A binder for this site on the Hpt domain-containing protein from Tepidicella has a mixed surface to cover. Aromatic and aliphatic side chains lie among hydroxyls, amides and charges, so the binder must bury the greasy groups without leaving the polar ones short of hydrogen-bond partners.

Target sequence: MTGCLPEGLSAPEREAVSRYFEGDAQLFIAFRASCLTQFRQDFSAAEHALATADRAALRRIVHSLKSVCLTLGQADLSAQARRLEAEVPMAAWADVEAGWRRLQQGMRAAWAIPD

The starting design, a 66-residue minibinder with two helices: SEEVFLYSVRQLINLIDRIVEILERSRDPEKKRIHLQILVWLIYMLIQVINEEASDSSSSSSEEEA

In silico complex, binder last:
Amino acid sequence: MTGCLPEGLSAPEREAVSRYFEGDAQLFIAFRASCLTQFRQDFSAAEHALATADRAALRRIVHSLKSVCLTLGQADLSAQARRLEAEVPMAAWADVEAGWRRLQQGMRAAWAIPD
Amino acid sequence: SEEVFLYSVRQLINLIDRIVEILERSRDPEKKRIHLQILVWLIYMLIQVINEEASDSSSSSSEEEA
Repeated sequence: MTGCLPEGLSAPEREAVSRYFEGDAQLFIAFRASCLTQFRQDFSAAEHALATADRAALRRIVHSLKSVCLTLGQADLSAQARRLEAEVPMAAWADVEAGWRRLQQGMRAAWAIPD
Repeated sequence: SEEVFLYSVRQLINLIDRIVEILERSRDPEKKRIHLQILVWLIYMLIQVINEEASDSSSSSSEEEA
């Protein structure tokens, strides 16, 4: 938990700062704050897409989360989003729902996003 | 509130500007693709912030009605 302090970045986050933000930690922190604000909207939109069986909408959301998770230092969540993105167009709906719930739970855990 | 709106717009514009600068300097096609994708994300967020303010506004100040 040492990388969870307000001024501290985790090792994966420091790697993302170096790789995607030219070492500018303040830029990364500002970007992360904006993403965290948007995630509630994305979760709501994904739940709506699930409720209406809207595969195209869910795929668009998951596509965006793939890149955002990667740039925030969550390579495992990015890989989950990539796999889900590939499955959404054709997979059985129960599998799509399960994939989304796993991704969402991982994101909630990674950034302490409340239910 | 107008203060929250202006702050959000200012932050998003600054982020977009900084990401464009990184994109301009990037020589790695994979990193360029990723930066383009987060630019799209940031632009989408800016549009949502503007749309929310338009919905909360009862006037057509400098924009069309929501």

All structures and binding effects here are computed predictions, not measurements. Each candidate is made from the best design so far, the incumbent, and compared with it.

## Candidate 1: E65D

Q: What does E65D do in the loop at the binder's end?

A: Predicted binding is essentially unchanged, and the starting design stays. The mutation shortens an acidic side chain, and neither version makes lasting contact with the target.

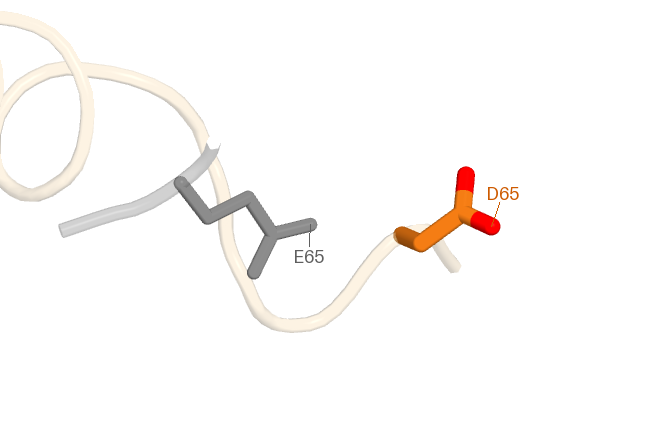
E65D with the old binder laid onto the new pose, old side chain gray and new orange; target residues, blue in other close-ups, are too distant to draw. Dashes in these pictures mark polar contacts in a single prediction; the discussion ignores those that don't recur across predictions.

## Candidate 2: H35Y, Q37D, I38L

Q: How does helix 2 respond to H35Y, Q37D and I38L?

A: Computed binding goes up, making this the incumbent. Binder Tyr35 keeps histidine's hydrogen bond to the backbone of target Tyr20. Binder Asp37 retains the bond to target Ser67 and adds one to His63, a suitable partner for a carboxylate. Binder Leu38 still meets target Phe31 and Thr71, and its different branching also reaches Ser67 and Val68. No single mutation can be given the credit.

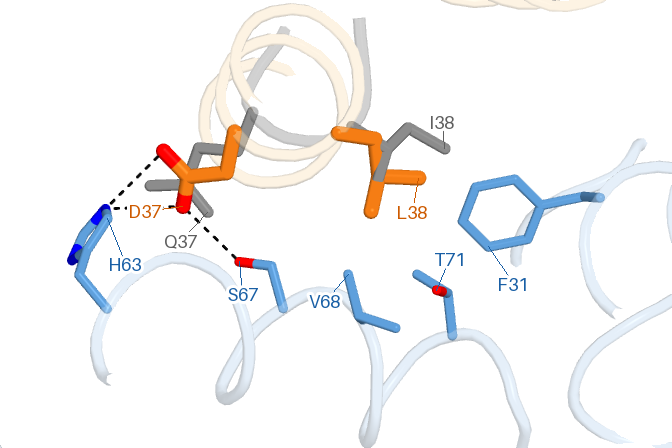
I38L and Q37D with target Phe31, His63, Ser67, Val68 and Thr71.

## Candidate 3: W41Y

Q: What follows when W41Y puts a smaller aromatic on helix 2?

A: Predicted binding is improved, and the mutation joins the incumbent. Like tryptophan, binder Tyr41 lies against target Cys35, Gln38, Ser64 and Val68 and hydrogen-bonds to Asp42, which it now packs against too. Its hydroxyl may meet that carboxylate at a better angle, or the smaller ring may simply fit more comfortably.

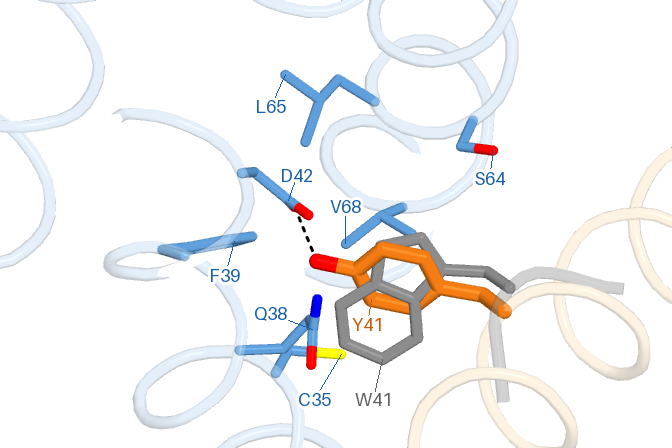
W41Y among target residues including Cys35, Gln38, Asp42, Ser64 and Val68.

## Candidate 4: L12K, R18Q, L38V

Q: What comes of L12K and R18Q on helix 1, plus L38V on helix 2?

A: The predicted effect is neutral, so the incumbent stays. Binder position 12 only grazes target Ser34 either way. Binder Gln18 keeps target Leu27 but loses the salt bridge to Asp24. The shorter binder Val38 retains only target Phe31, while binder Ile34 picks up target Leu70, perhaps compensating.

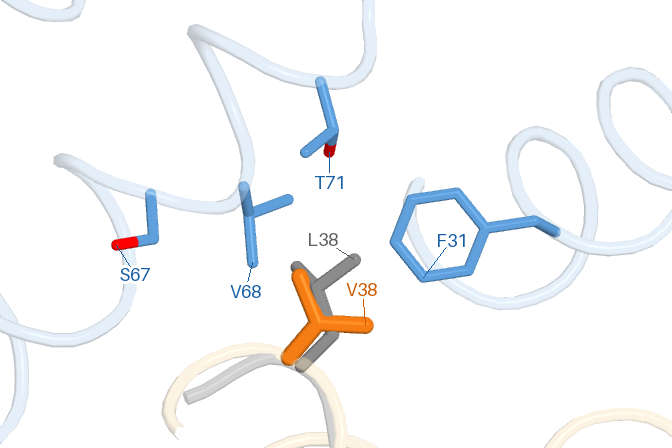
L38V with target Phe31, Ser67, Val68 and Thr71.

## Candidate 5: R18L

Q: What happens when R18L removes a charge from helix 1?

A: Computed binding holds about level, and the mutation is not kept. Binder Leu18 rests on target Leu27, as arginine does, but cannot pair with Asp24. Binder Ile19 also shifts from target Phe21 to Phe31. The salt bridge seems to add little, as is common where water competes for the charges.

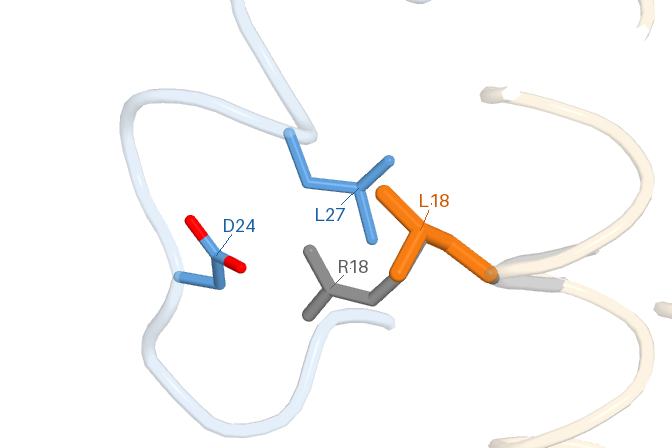
R18L with target Asp24 and Leu27.

## Candidate 6: L15F, R18K, L38A

Q: How do L15F and R18K on helix 1 combine with L38A on helix 2?

A: Predicted binding is greatly reduced, and the incumbent stands. Binder Phe15 adds target Ser34 to leucine's partners, Ala30 and Phe31, while binder Lys18 loses the bridge to target Asp24. Binder Ala38 gives up all of leucine's packing, although binder Ile34 gains target Leu70. A gap beside target Phe31 is plausible, but the new ring may share the blame.

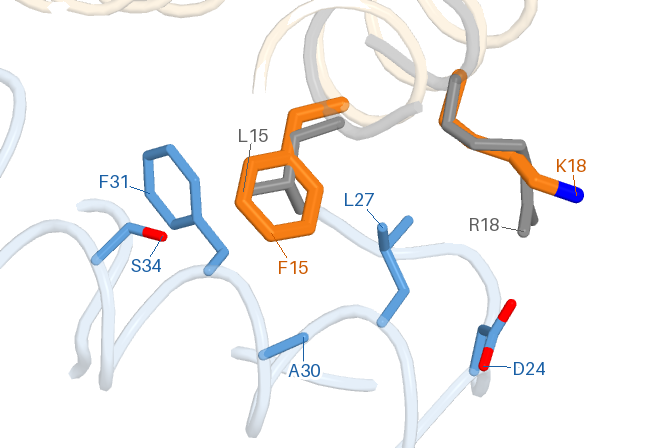
L15F and R18K with target Asp24, Leu27, Ala30, Phe31 and Ser34.

## Candidate 7: L15F, I22M, I34Q

Q: What about L15F and I22M on helix 1, with I34Q on helix 2?

A: Computed binding goes down, so none is kept. Binder Phe15 adds target Leu27 and Ser34, and binder Met22 keeps isoleucine's partners. Binder Gln34 turns glancing contacts into packing on target Tyr20, Ser67 and Thr71, and bonds to Ser67's backbone. Yet binder Ile19, Asp37 and Leu38 lose target Phe21, His63 and Ser67, respectively. Local gains may come at the expense of the wider fit.

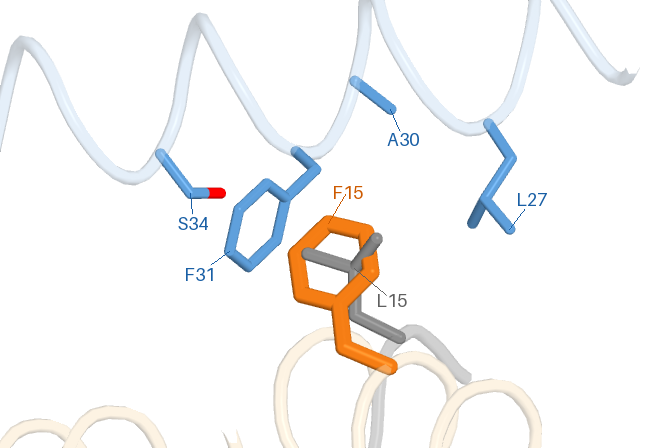
L15F with target Leu27, Ala30, Phe31 and Ser34.

## Candidate 8: R25L, Y41H, Q48R

Q: Where do R25L on helix 1 and Y41H and Q48R on helix 2 lead?

A: The predicted effect is negative, and the incumbent remains. Binder Leu25 loses the salt bridge to target Glu22. Binder His41 bonds to target Ser64 instead of Asp42 and packs only against Val68. Binder Arg48 keeps the bond to target Gln38 and adds contact with Gln41. Packing on target Tyr20 and Phe21 also thins. Histidine's shorter reach is a likely cause, though it is not tested alone.

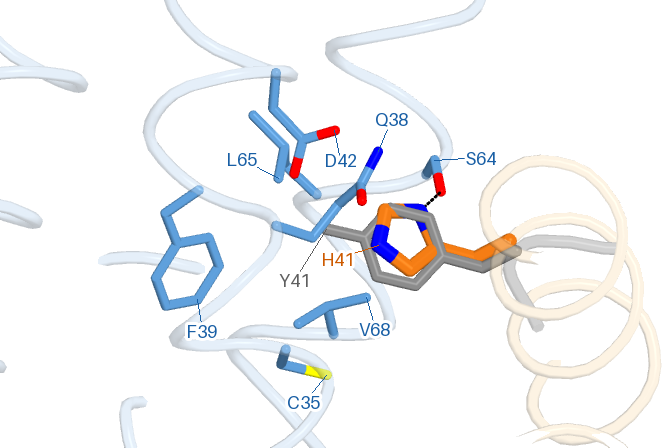
Y41H among target residues including Cys35, Gln38, Asp42, Ser64 and Val68.

## Candidate 9: L15R, L42A, Q48M

Q: What results from L15R on helix 1, with L42A and Q48M on helix 2?

A: Computed binding goes down sharply, and the candidate is dropped. Binder Arg15 and Ala42 both lose target Phe31, though binder Ile19 switches to it from target Phe21. Binder Met48 trades the hydrogen bond to target Gln38 for contact with Gln41. Taking the leucines away from that nonpolar ring probably contributes.

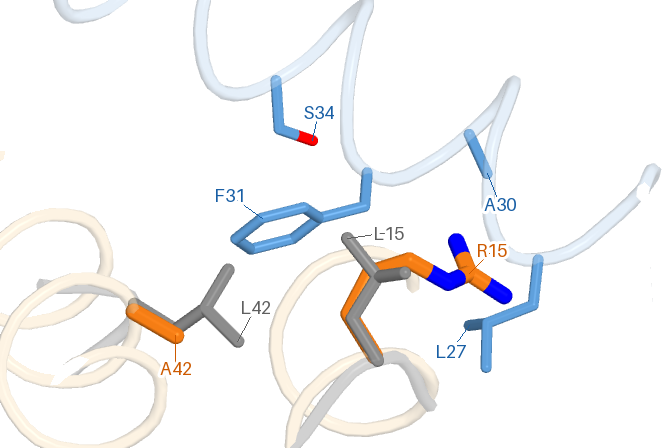
L15R and L42A with target Leu27, Ala30, Phe31 and Ser34.

## Candidate 10: Y35S

Q: What does removing a helix 2 ring with Y35S do?

A: Predicted binding is about the same, and tyrosine stays. Binder Ser35 loses both the packing and the backbone hydrogen bond at target Tyr20. Binder Lys31 also leaves that residue, and binder Leu38 exchanges target Ser67 for Phe21. The tyrosine's contacts appear dispensable, however convincing they look.

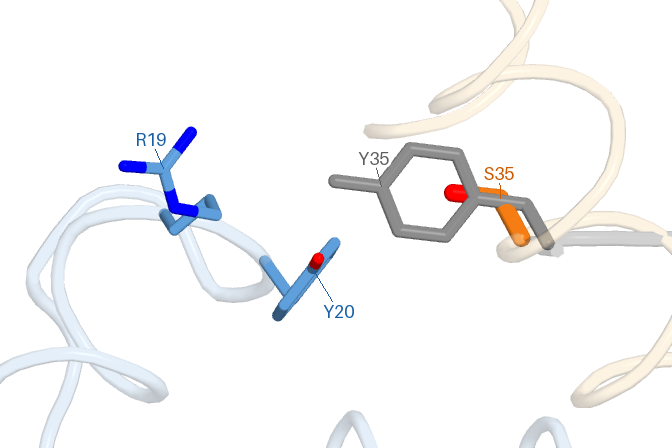
Y35S with target Arg19 and Tyr20.

## Candidate 11: I22L

Q: Does moving a branch with I22L matter on helix 1?

A: The predicted effect is neutral, leaving the incumbent in place. Binder Leu22 covers target Phe21 and Glu22 just as isoleucine does. Nearby, binder Ile19 loses target Phe21, and binder Lys31 shifts its packing from target Tyr20 to Arg19, with no apparent net cost.

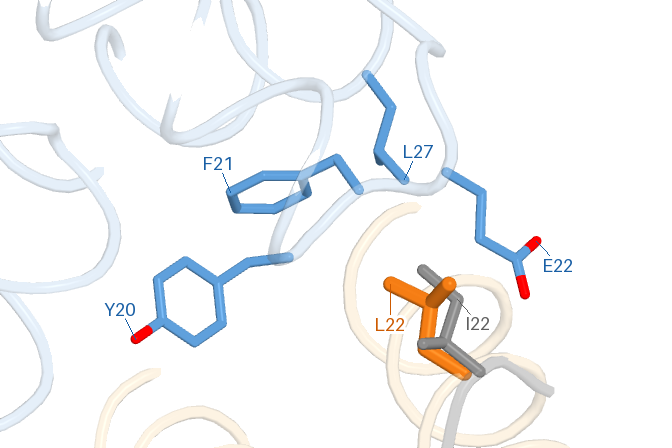
I22L with target Tyr20, Phe21, Glu22 and Leu27.

## Candidate 12: R25Q, K31R, Y35R

Q: How does R25Q on helix 1 fare with K31R and Y35R on helix 2?

A: Predicted binding is reduced, so the incumbent holds. Binder Gln25 loses the salt bridge to target Glu22, while binder Arg35 takes it up and bonds to the backbones of target Arg19 and Tyr20. Binder Arg31 keeps its backbone bond but brings positive charge close to target Arg19. Repulsion may outweigh the new bonds, although the mutations' effects cannot be separated.

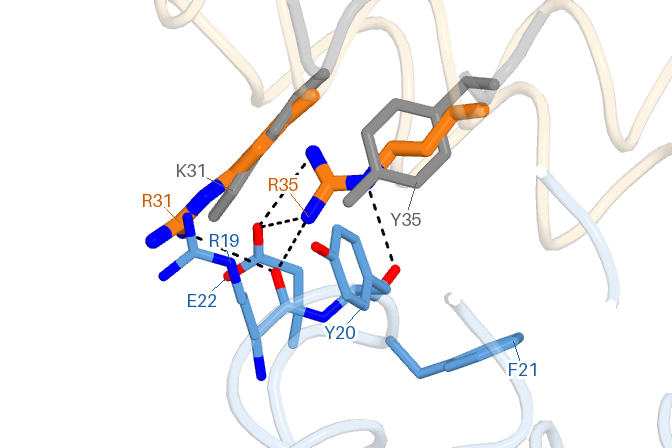
Y35R and K31R with target Arg19, Tyr20, Phe21 and Glu22.

## Candidate 13: L15W

Q: What happens when L15W enlarges a helix 1 side chain?

A: The predicted effect is strongly negative, and leucine stays. Binder Trp15 keeps target Ala30 and hydrogen-bonds to Ser34, but loses Phe31, while binder Ile34 gains target Leu70. The indole is probably too bulky to sit where leucine does, and a polar bond seems a poor substitute for that packing.

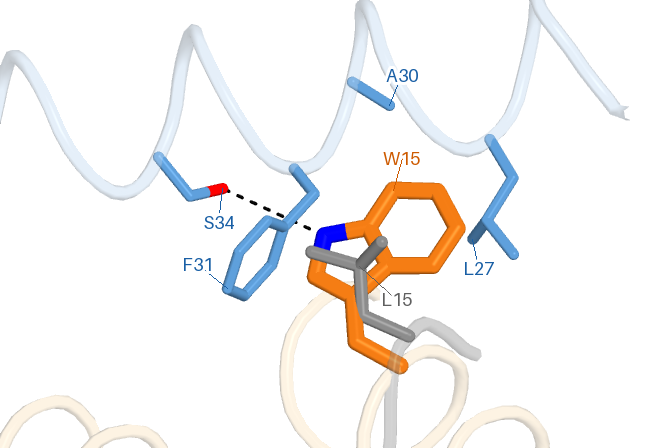
L15W with target Leu27, Ala30, Phe31 and Ser34.

## Candidate 14: I22V

Q: What does trimming a carbon from helix 1 with I22V do?

A: Computed binding hardly moves, and the incumbent is retained. Binder Val22 still touches target Glu22 but no longer reaches Phe21, suggesting that this contact with the target's loop contributes little.

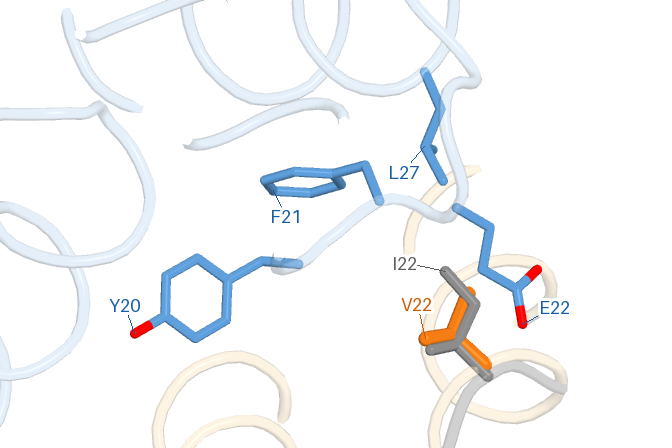
I22V with target Tyr20, Phe21, Glu22 and Leu27.

## Candidate 15: V4A, S8K, S58A

Q: What about V4A and S8K early in helix 1, with S58A late in helix 2?

A: Predicted binding is effectively unchanged, and none is carried forward. These positions have no stable contact with the target before or after mutation.

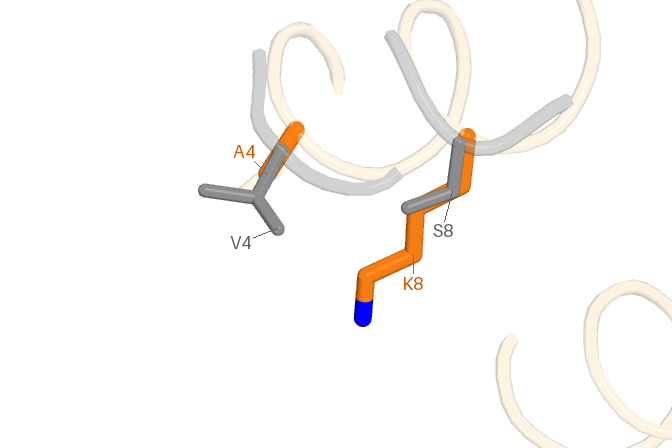
V4A and S8K, with no target residue near enough to draw.

## Candidate 16: L38F

Q: How does an aromatic ring from L38F suit helix 2?

A: Computed binding goes down steeply, so leucine remains. Binder Phe38 keeps target Phe31 and Thr71 and gains Phe21, but loses Ser67 and Val68. Binder Ile19 also loses target Phe21. The rigid ring seems unable to follow the surface that leucine fits, despite being hydrophobic.

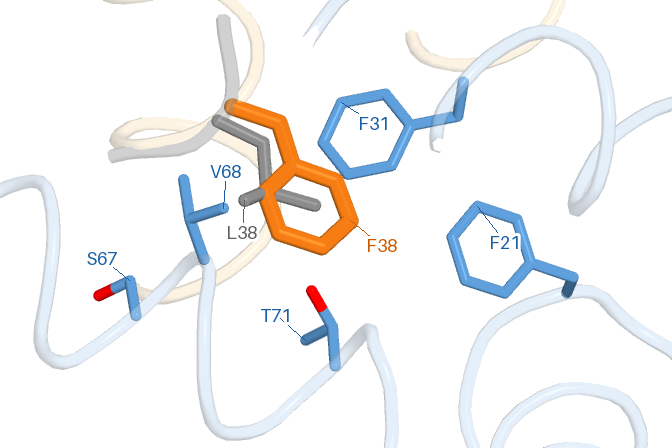
L38F with target Phe21, Phe31, Ser67, Val68 and Thr71.

## Candidate 17: Y44N

Q: What follows when Y44N swaps a helix 2 ring for an amide?

A: The predicted effect is neutral, and the incumbent stays. Binder Tyr44 leans on target Gln38, whereas asparagine finds no lasting partner. That packing is probably peripheral, since other binder residues also engage this glutamine.

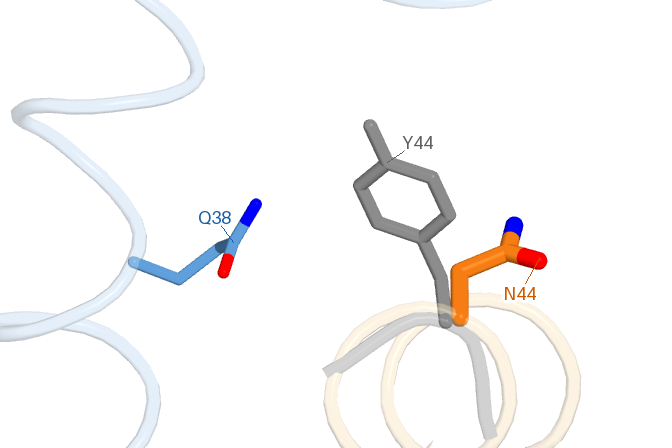
Y44N with target Gln38.

## Candidate 18: I22A

Q: What if I22A cuts a helix 1 side chain back to a methyl?

A: Predicted binding is roughly unchanged, and isoleucine is kept. Binder Ala22 loses target Phe21 and merely brushes Glu22. Together with the leucine and valine results, this suggests that the position carries little of the interface.

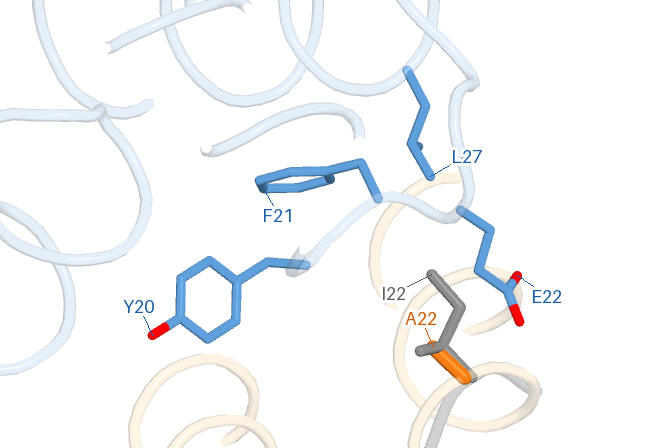
I22A with target Tyr20, Phe21, Glu22 and Leu27.

## What the predictions favor

The best design is candidate 3, which carries H35Y, Q37D, I38L and W41Y. Its predicted binding is greatly improved over the start, and its interface is modelled with confidence.

Final sequence: SEEVFLYSVRQLINLIDRIVEILERSRDPEKKRIYLDLLVYLIYMLIQVINEEASDSSSSSSEEEA

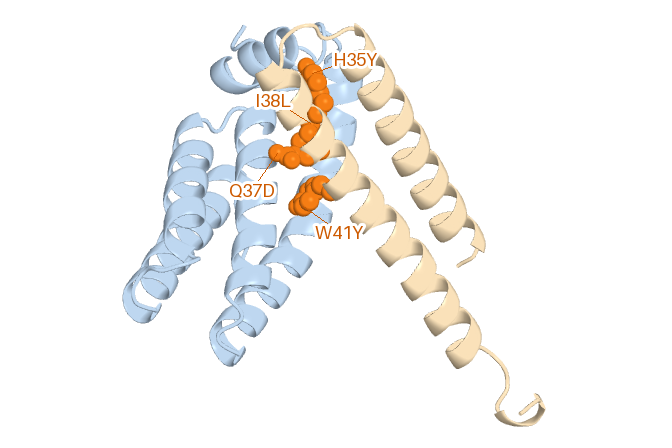
The final complex, target pale blue and binder pale orange, with side chains that differ from the start as orange spheres.

The predictions favor medium-sized aliphatic side chains around target Phe31, supplied by binder Leu15, Leu38 and probably Leu42. At binder position 41 they prefer tyrosine, which combines ring packing with a hydrogen bond to target Asp42. Binder Asp37, facing target His63 and Ser67, and binder Gln48, facing target Gln38, are plausible polar supports, though neither is tested alone. Binder positions 18, 22, 35 and 44 tolerate the single mutations tried.

The clearest thing to avoid is extra bulk in the binder's hydrophobic patch, such as tryptophan at 15 or phenylalanine at 38. Valine at 38 is tolerated in one combination. With less certainty, because other mutations accompany them, the predictions also disfavor alanine at 38 or 42, phenylalanine or arginine at 15, histidine at 41, and positive charge crowded against target Arg19.